Target, a death domain-containing protein from Haloarculaceae: MDPLTPFDDDLIEQAAAEAGLDAVTLRERLVDHHDHAATTPGIDELVMEWRRFLPYEPLVERTADAYLLAVESSIWTEFGQQLSLSDTELRAIKSVHDAQARRVVDGSNFDGYDAMVLRR

Starting minibinder, 91 residues: SAEEAKKKAIELMEKAIEKFEKLMKKYKREEKEGDPEEFKEFKKKFNKIAMRMVQLSRFLKLAIRKGGSEEDYKKLAKAIRKAIEEIEEML

The binder's first two helices lie across a site made of target helices and loops. Binder Ile17, Phe20, Met53 and Val54 surround target Phe53, while binder Met24, Tyr27 and Phe46 meet target Pro55. Farther along the second helix, binder Arg58 reaches the target loop around Pro41, and binder Lys61 pairs with target Glu49.

None of these binders has been made or tested; all structures and outcomes are computed. Each variant is built from, and compared with, the best design so far, called the incumbent.

## Variant 1: position 65

With leucine in place of Arg65, the binder is predicted to bind the target more avidly. On the second helix, arginine only grazes target Thr40 and Pro41, and leucine only grazes Thr40. Elsewhere, binder Lys28 gains a hydrogen bond to the target's Pro55 backbone. An uncharged side chain may suit this edge better, though such light contacts explain little. The substitution is kept.

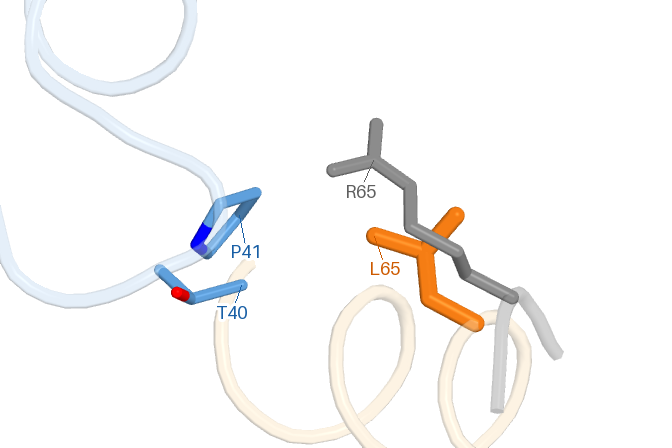
Leucine (orange) in place of Arg65 (gray), with target Thr40 and Pro41 (blue). Dashes in these pictures mark polar contacts in a single prediction; only those that persist from model to model count as bonds in the text.

## Variant 2: position 62

Assuming the binder acquires alanine in place of Leu62, the complex is predicted to be more stable. Both side chains rest on target Thr40, but with alanine, binder Arg58 and Leu65 gain packing against target Pro41, and binder Ile17 against target Arg52. The smaller residue probably lets the second helix settle closer to the loop. This variant becomes the incumbent.

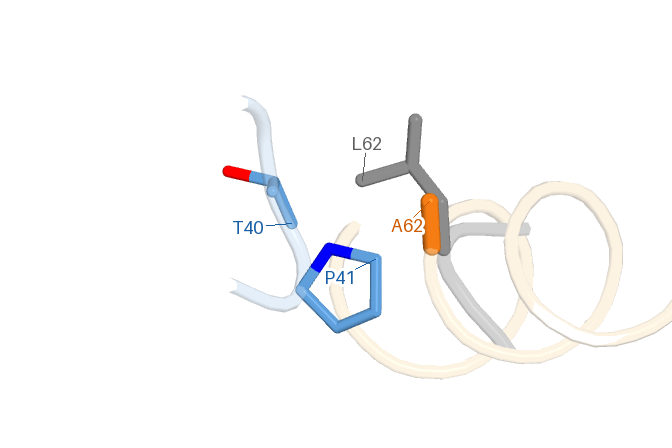
Alanine in place of Leu62, with target Thr40 and Pro41.

## Variant 3: positions 50 and 58

The predicted affinity conferred by leucine in place of Ala50 and tyrosine in place of Arg58 falls far below the incumbent's. Alanine barely reaches target Phe53, whereas leucine packs against target Trp50, Phe53 and Leu54. Tyrosine keeps contact with target Pro41 but loses arginine's hydrogen bonds to the target backbone at Ala37, Thr39 and Gly42. The binder shifts, and its Met24 and Lys28 lose their hold on target Pro55. Either substitution could be responsible, and neither is kept.

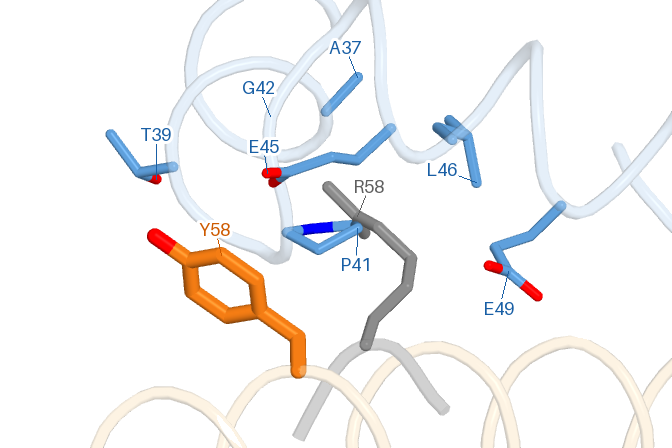
Tyrosine in place of Arg58, with target residues including Ala37, Thr39, Pro41 and Gly42.

## Variant 4: position 46

With arginine in place of Phe46, the binder is expected to bind far less avidly. Arginine still lies against target Pro55, but binder Tyr27 and Lys28 lose their contacts with that residue. Aromatic rings stack well on proline, and a flexible, charged chain probably supports this cluster poorly. Phe46 stays.

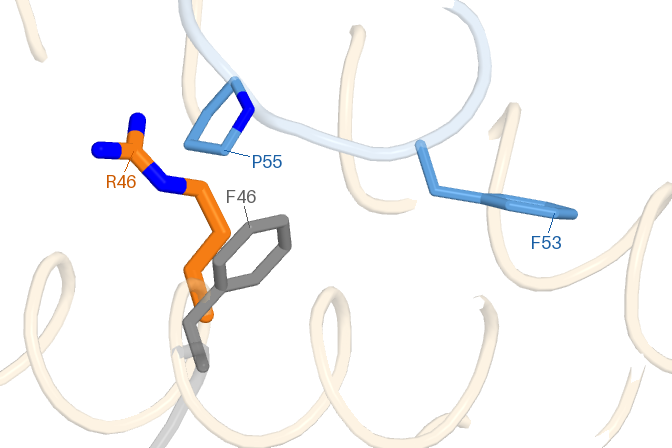
Arginine in place of Phe46, with target Phe53 and Pro55.

## Variant 5: position 54

Given lysine in place of Val54, the complex is expected to be much less stable. Valine sits centrally, against target Glu49, Trp50 and Phe53. Lysine instead meets target Glu78, with the binder docked differently. The largely aromatic patch apparently cannot accommodate a long, charged side chain. Val54 is retained.

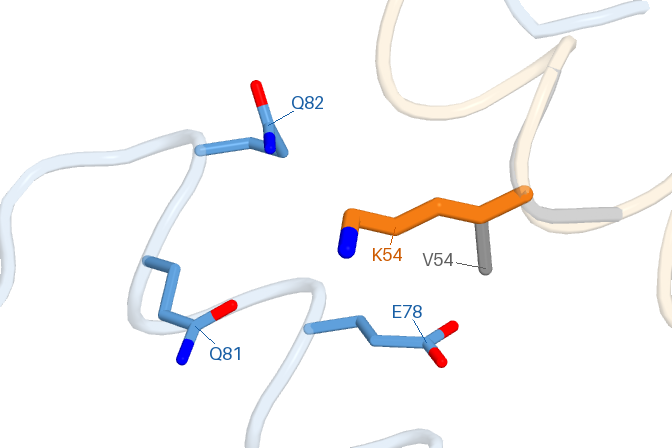
Lysine in place of Val54, with the old binder laid onto the new pose near target Glu78, Gln81 and Gln82.

## Variant 6: positions 47 and 57

The predicted affinity conferred by methionine in place of both Asn47 and Ser57 exceeds the incumbent's. Met47 trades a hydrogen bond to target Glu72 for packing against target Leu54, Pro55 and Glu72. Met57 gives up a hydrogen bond to target Glu49 and lies against that residue and Phe53. Binder Lys43 also loses its salt bridge to Glu72. Broader nonpolar contact seems to outweigh these polar losses, though each methionine's share is unknown. Both are carried forward.

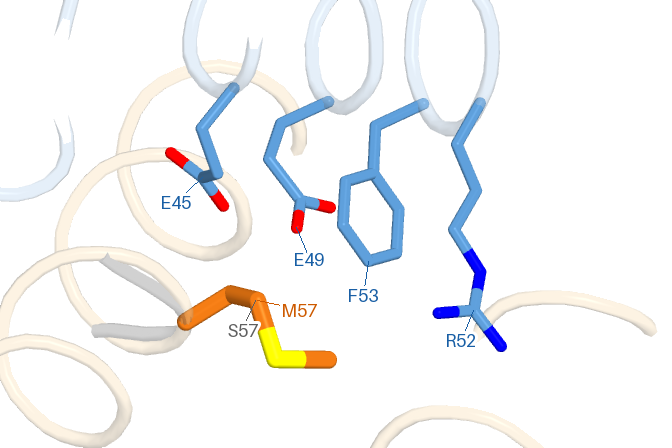
Methionine in place of Ser57, with target Glu45, Glu49, Arg52 and Phe53.

## Variant 7: position 58

With leucine in place of Arg58, the binder is predicted to bind less avidly. Leucine packs against target Pro41, Glu45, Leu46 and Glu49, but cannot supply arginine's hydrogen bonds to the target backbone or its salt bridge with Glu45. Binder Lys61 also comes close to the like-charged target Arg52. Packing alone appears insufficient here, and Arg58 stays.

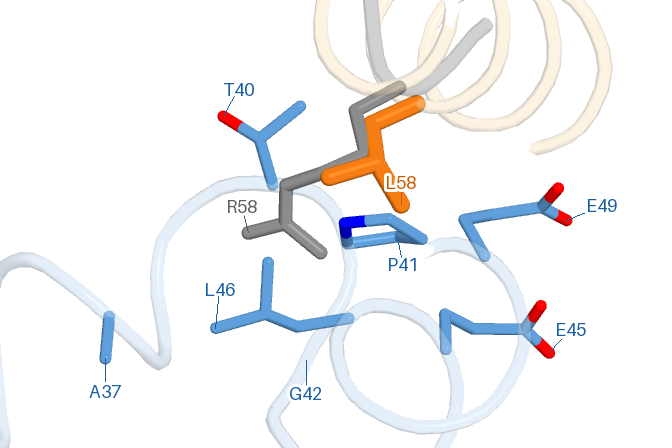
Leucine in place of Arg58, with target residues including Pro41, Glu45, Leu46 and Glu49.

## Variant 8: positions 57 and 58

Assuming phenylalanine in place of Met57 and lysine in place of Arg58, the modelled complex is far less stable. Phenylalanine keeps methionine's partners, target Glu49 and Phe53. Lysine hydrogen-bonds to target Thr39 and the His36 backbone, but arginine's backbone bonds and Glu45 salt bridge are gone. A positive charge may not substitute for the broad guanidinium group, although the rigid phenyl ring could also contribute. The incumbent stands.

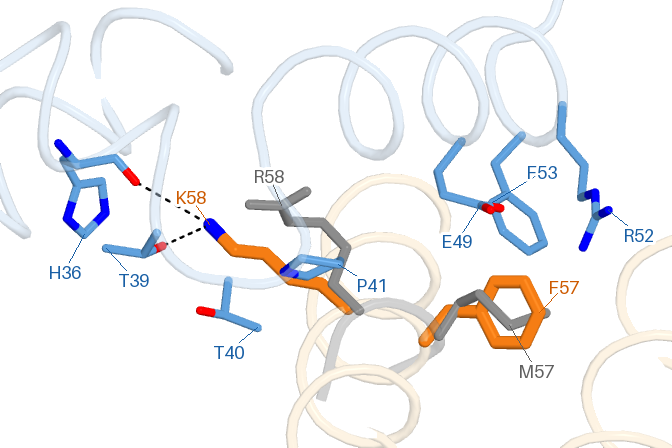
Lysine in place of Arg58 and phenylalanine in place of Met57, with target residues including His36, Thr39, Glu49 and Phe53.

## Variant 9: position 27

The predicted affinity conferred by glutamate in place of Tyr27 trails the incumbent's by a wide margin. Tyrosine, on the first helix, lies against target Pro55; with glutamate, the binder cannot be placed reliably. Plausible causes are the lost ring and an extra negative charge facing an acidic target. Tyr27 stays.

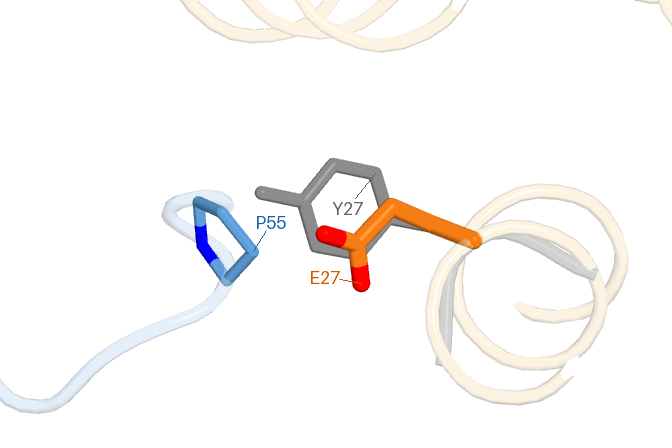
Glutamate in place of Tyr27, laid onto the earlier design's pose beside target Pro55.

## Variant 10: position 17

With glutamine in place of Ile17, the binder is expected to bind about as before. Isoleucine packs against target Arg52 and Phe53. Glutamine keeps the Phe53 contact and hydrogen-bonds to Arg52, while binder Lys61 moves near that arginine's like charge. The changes seem to balance, and the incumbent is unchanged.

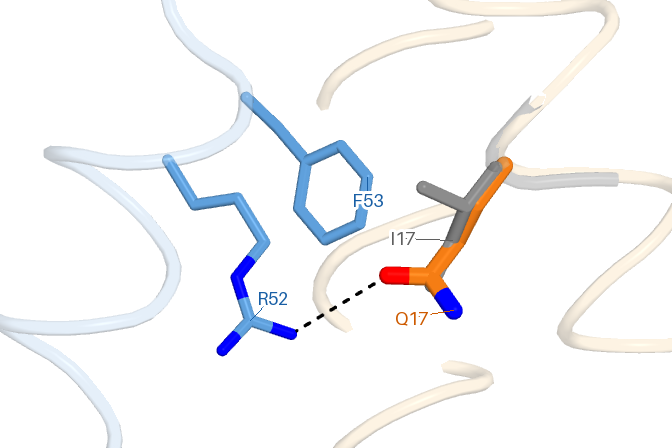
Glutamine in place of Ile17, with target Arg52 and Phe53.

## Variant 11: position 50

Assuming the binder acquires leucine in place of Ala50, this time alone, the complex is predicted to be less stable. Leucine turns a glancing contact into packing against target Phe53 and Leu54. Some neighbours gain contacts, but binder Met47 leaves target Pro55, binder Met57 leaves Phe53, and binder Lys28 loses its backbone hydrogen bond. The added bulk probably disturbs an already close fit, so Ala50 remains.

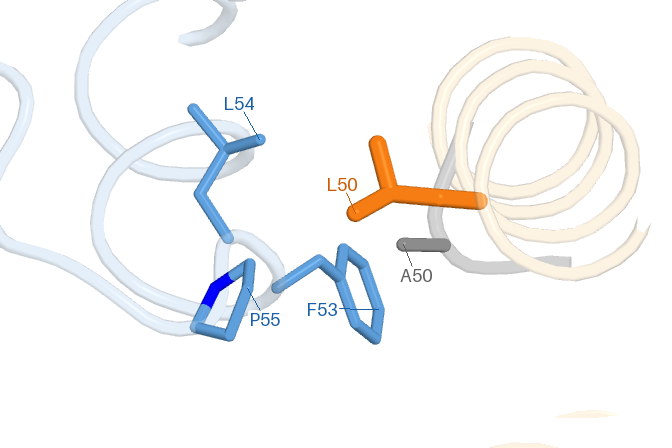
Leucine in place of Ala50, with target Phe53, Leu54 and Pro55.

## Variant 12: position 77

The predicted affinity conferred by isoleucine in place of Ala77 roughly equals the incumbent's. This position lies on the third helix, and neither side chain makes lasting contact with the target. The substitution is not adopted.

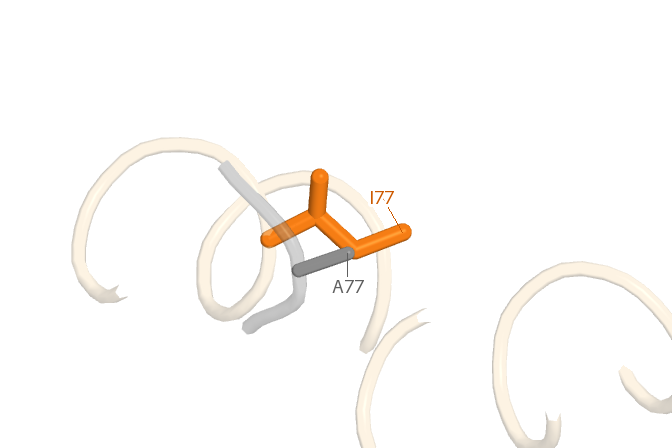
Isoleucine in place of Ala77, with no target residue close enough to be drawn.

## Variant 13: positions 50 and 61

With arginine in place of both Ala50 and Lys61, the binder is predicted to bind far less avidly. In the incumbent, Ala50 sits just off target Phe53, and Lys61 forms salt bridges with target Glu45 and Glu49. The variant yields no dependable binding arrangement. Crowding at position 50 would agree with the leucine result, but the effects cannot be separated. Neither arginine is kept.

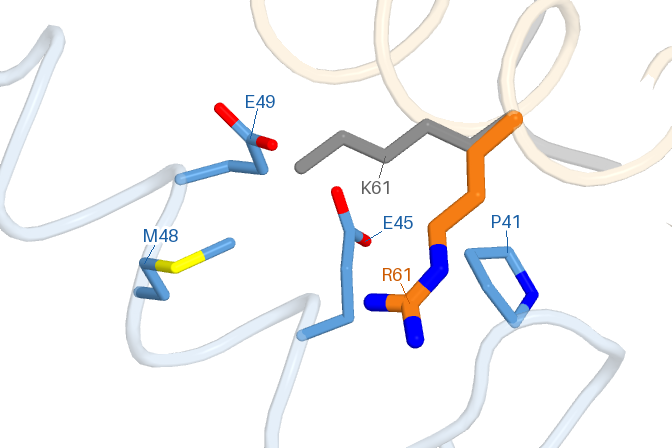
Arginine in place of Lys61, laid onto the earlier design's pose near target Pro41, Glu45, Met48 and Glu49.

## Variant 14: position 51

Given glutamine in place of Met51, the complex is expected to be about as stable as before. Methionine lies against target Ser74, Ile75 and Glu78. Glutamine keeps the Ile75 contact and hydrogen-bonds to Ser74, apparently an even exchange on this partly polar helix. Met51 stays.

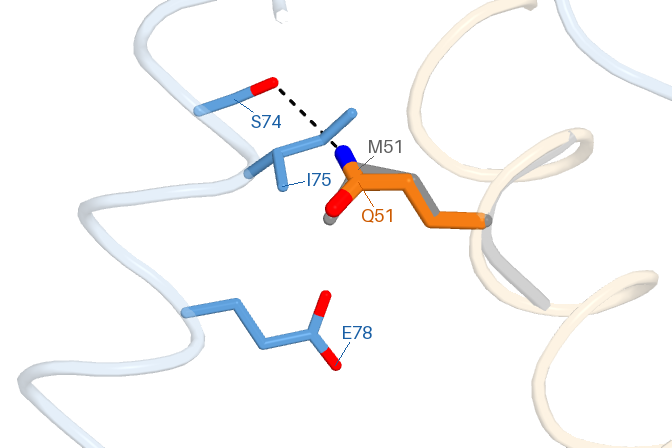
Glutamine in place of Met51, with target Ser74, Ile75 and Glu78.

## Variant 15: positions 55 and 65

The predicted affinity conferred by phenylalanine in place of Gln55 and isoleucine in place of Leu65 lies far below the incumbent's. Glutamine brushes target Glu78 and Gln82, and phenylalanine only Gln82. Isoleucine loosens leucine's contact with target Pro41. Binder Met47 also loses target Leu54, and binder Met51 loses target Ser74 and Glu78. The second helix may sit less snugly, but these changes do not fully explain so large a drop. Both substitutions are discarded.

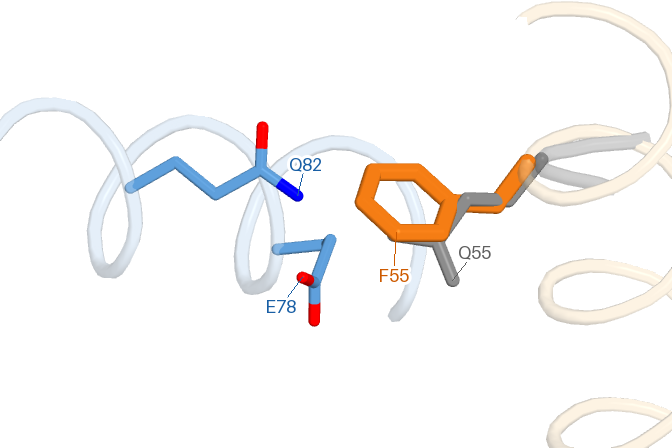
Phenylalanine in place of Gln55, with target Glu78 and Gln82.

## Variant 16: positions 51 and 58

With isoleucine in place of Met51 and alanine in place of Arg58, the binder is expected to bind far less avidly. Isoleucine keeps target Ile75 and Glu78 but loses Ser74. Alanine touches only target Pro41, giving up arginine's hydrogen bonds and salt bridge, and binder Lys61 stops packing against target Pro41 and Glu45. Losing arginine is a likely cause, though isoleucine is not tested alone. The incumbent stands.

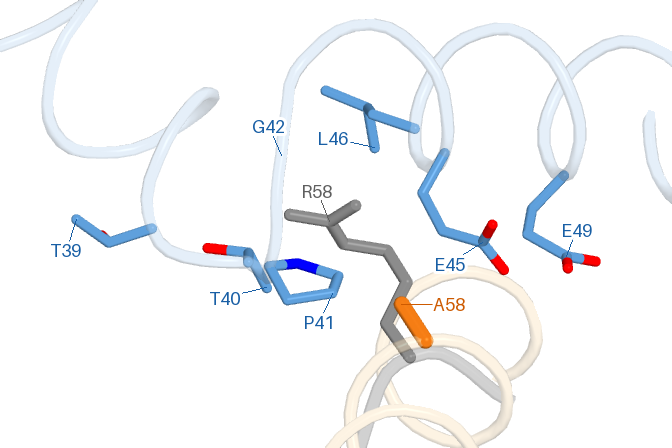
Alanine in place of Arg58, with target residues including Thr39, Pro41, Gly42 and Glu45.

## The final design and what the predictions favor

The best design is variant 6, which carries Met47, Met57, Ala62 and Leu65. Its interface is modelled with confidence, and it is predicted to bind far better than the starting design.

Final sequence: SAEEAKKKAIELMEKAIEKFEKLMKKYKREEKEGDPEEFKEFKKKFMKIAMRMVQLMRFLKAAILKGGSEEDYKKLAKAIRKAIEEIEEML

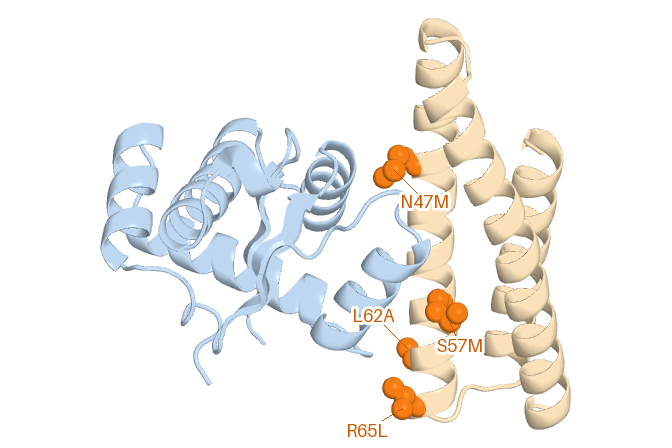
The final complex, with the target pale blue, the binder pale orange and side chains that differ from the start as orange spheres.

The predictions favor a close, largely nonpolar fit around target Phe53 and Pro55. On the binder, this means aromatic rings at 27 and 46, a compact valine at 54, a small residue at 50, and methionines at 47 and 57, which are supported only as a pair. Near target Pro41, they favor alanine at binder position 62 and leucine at 65.

The main polar anchor appears to be binder Arg58, which bonds to the target backbone and Glu45; every variant lacking it is predicted to bind less well. Beside it, binder Lys61 complements target Glu45 and Glu49. Binder positions 17 and 51 tolerate glutamine, and isoleucine at 77 makes little difference. The predictions argue against charge at 27, 46 or 54, extra bulk at 50, and trading Arg58's polar bonds for packing alone.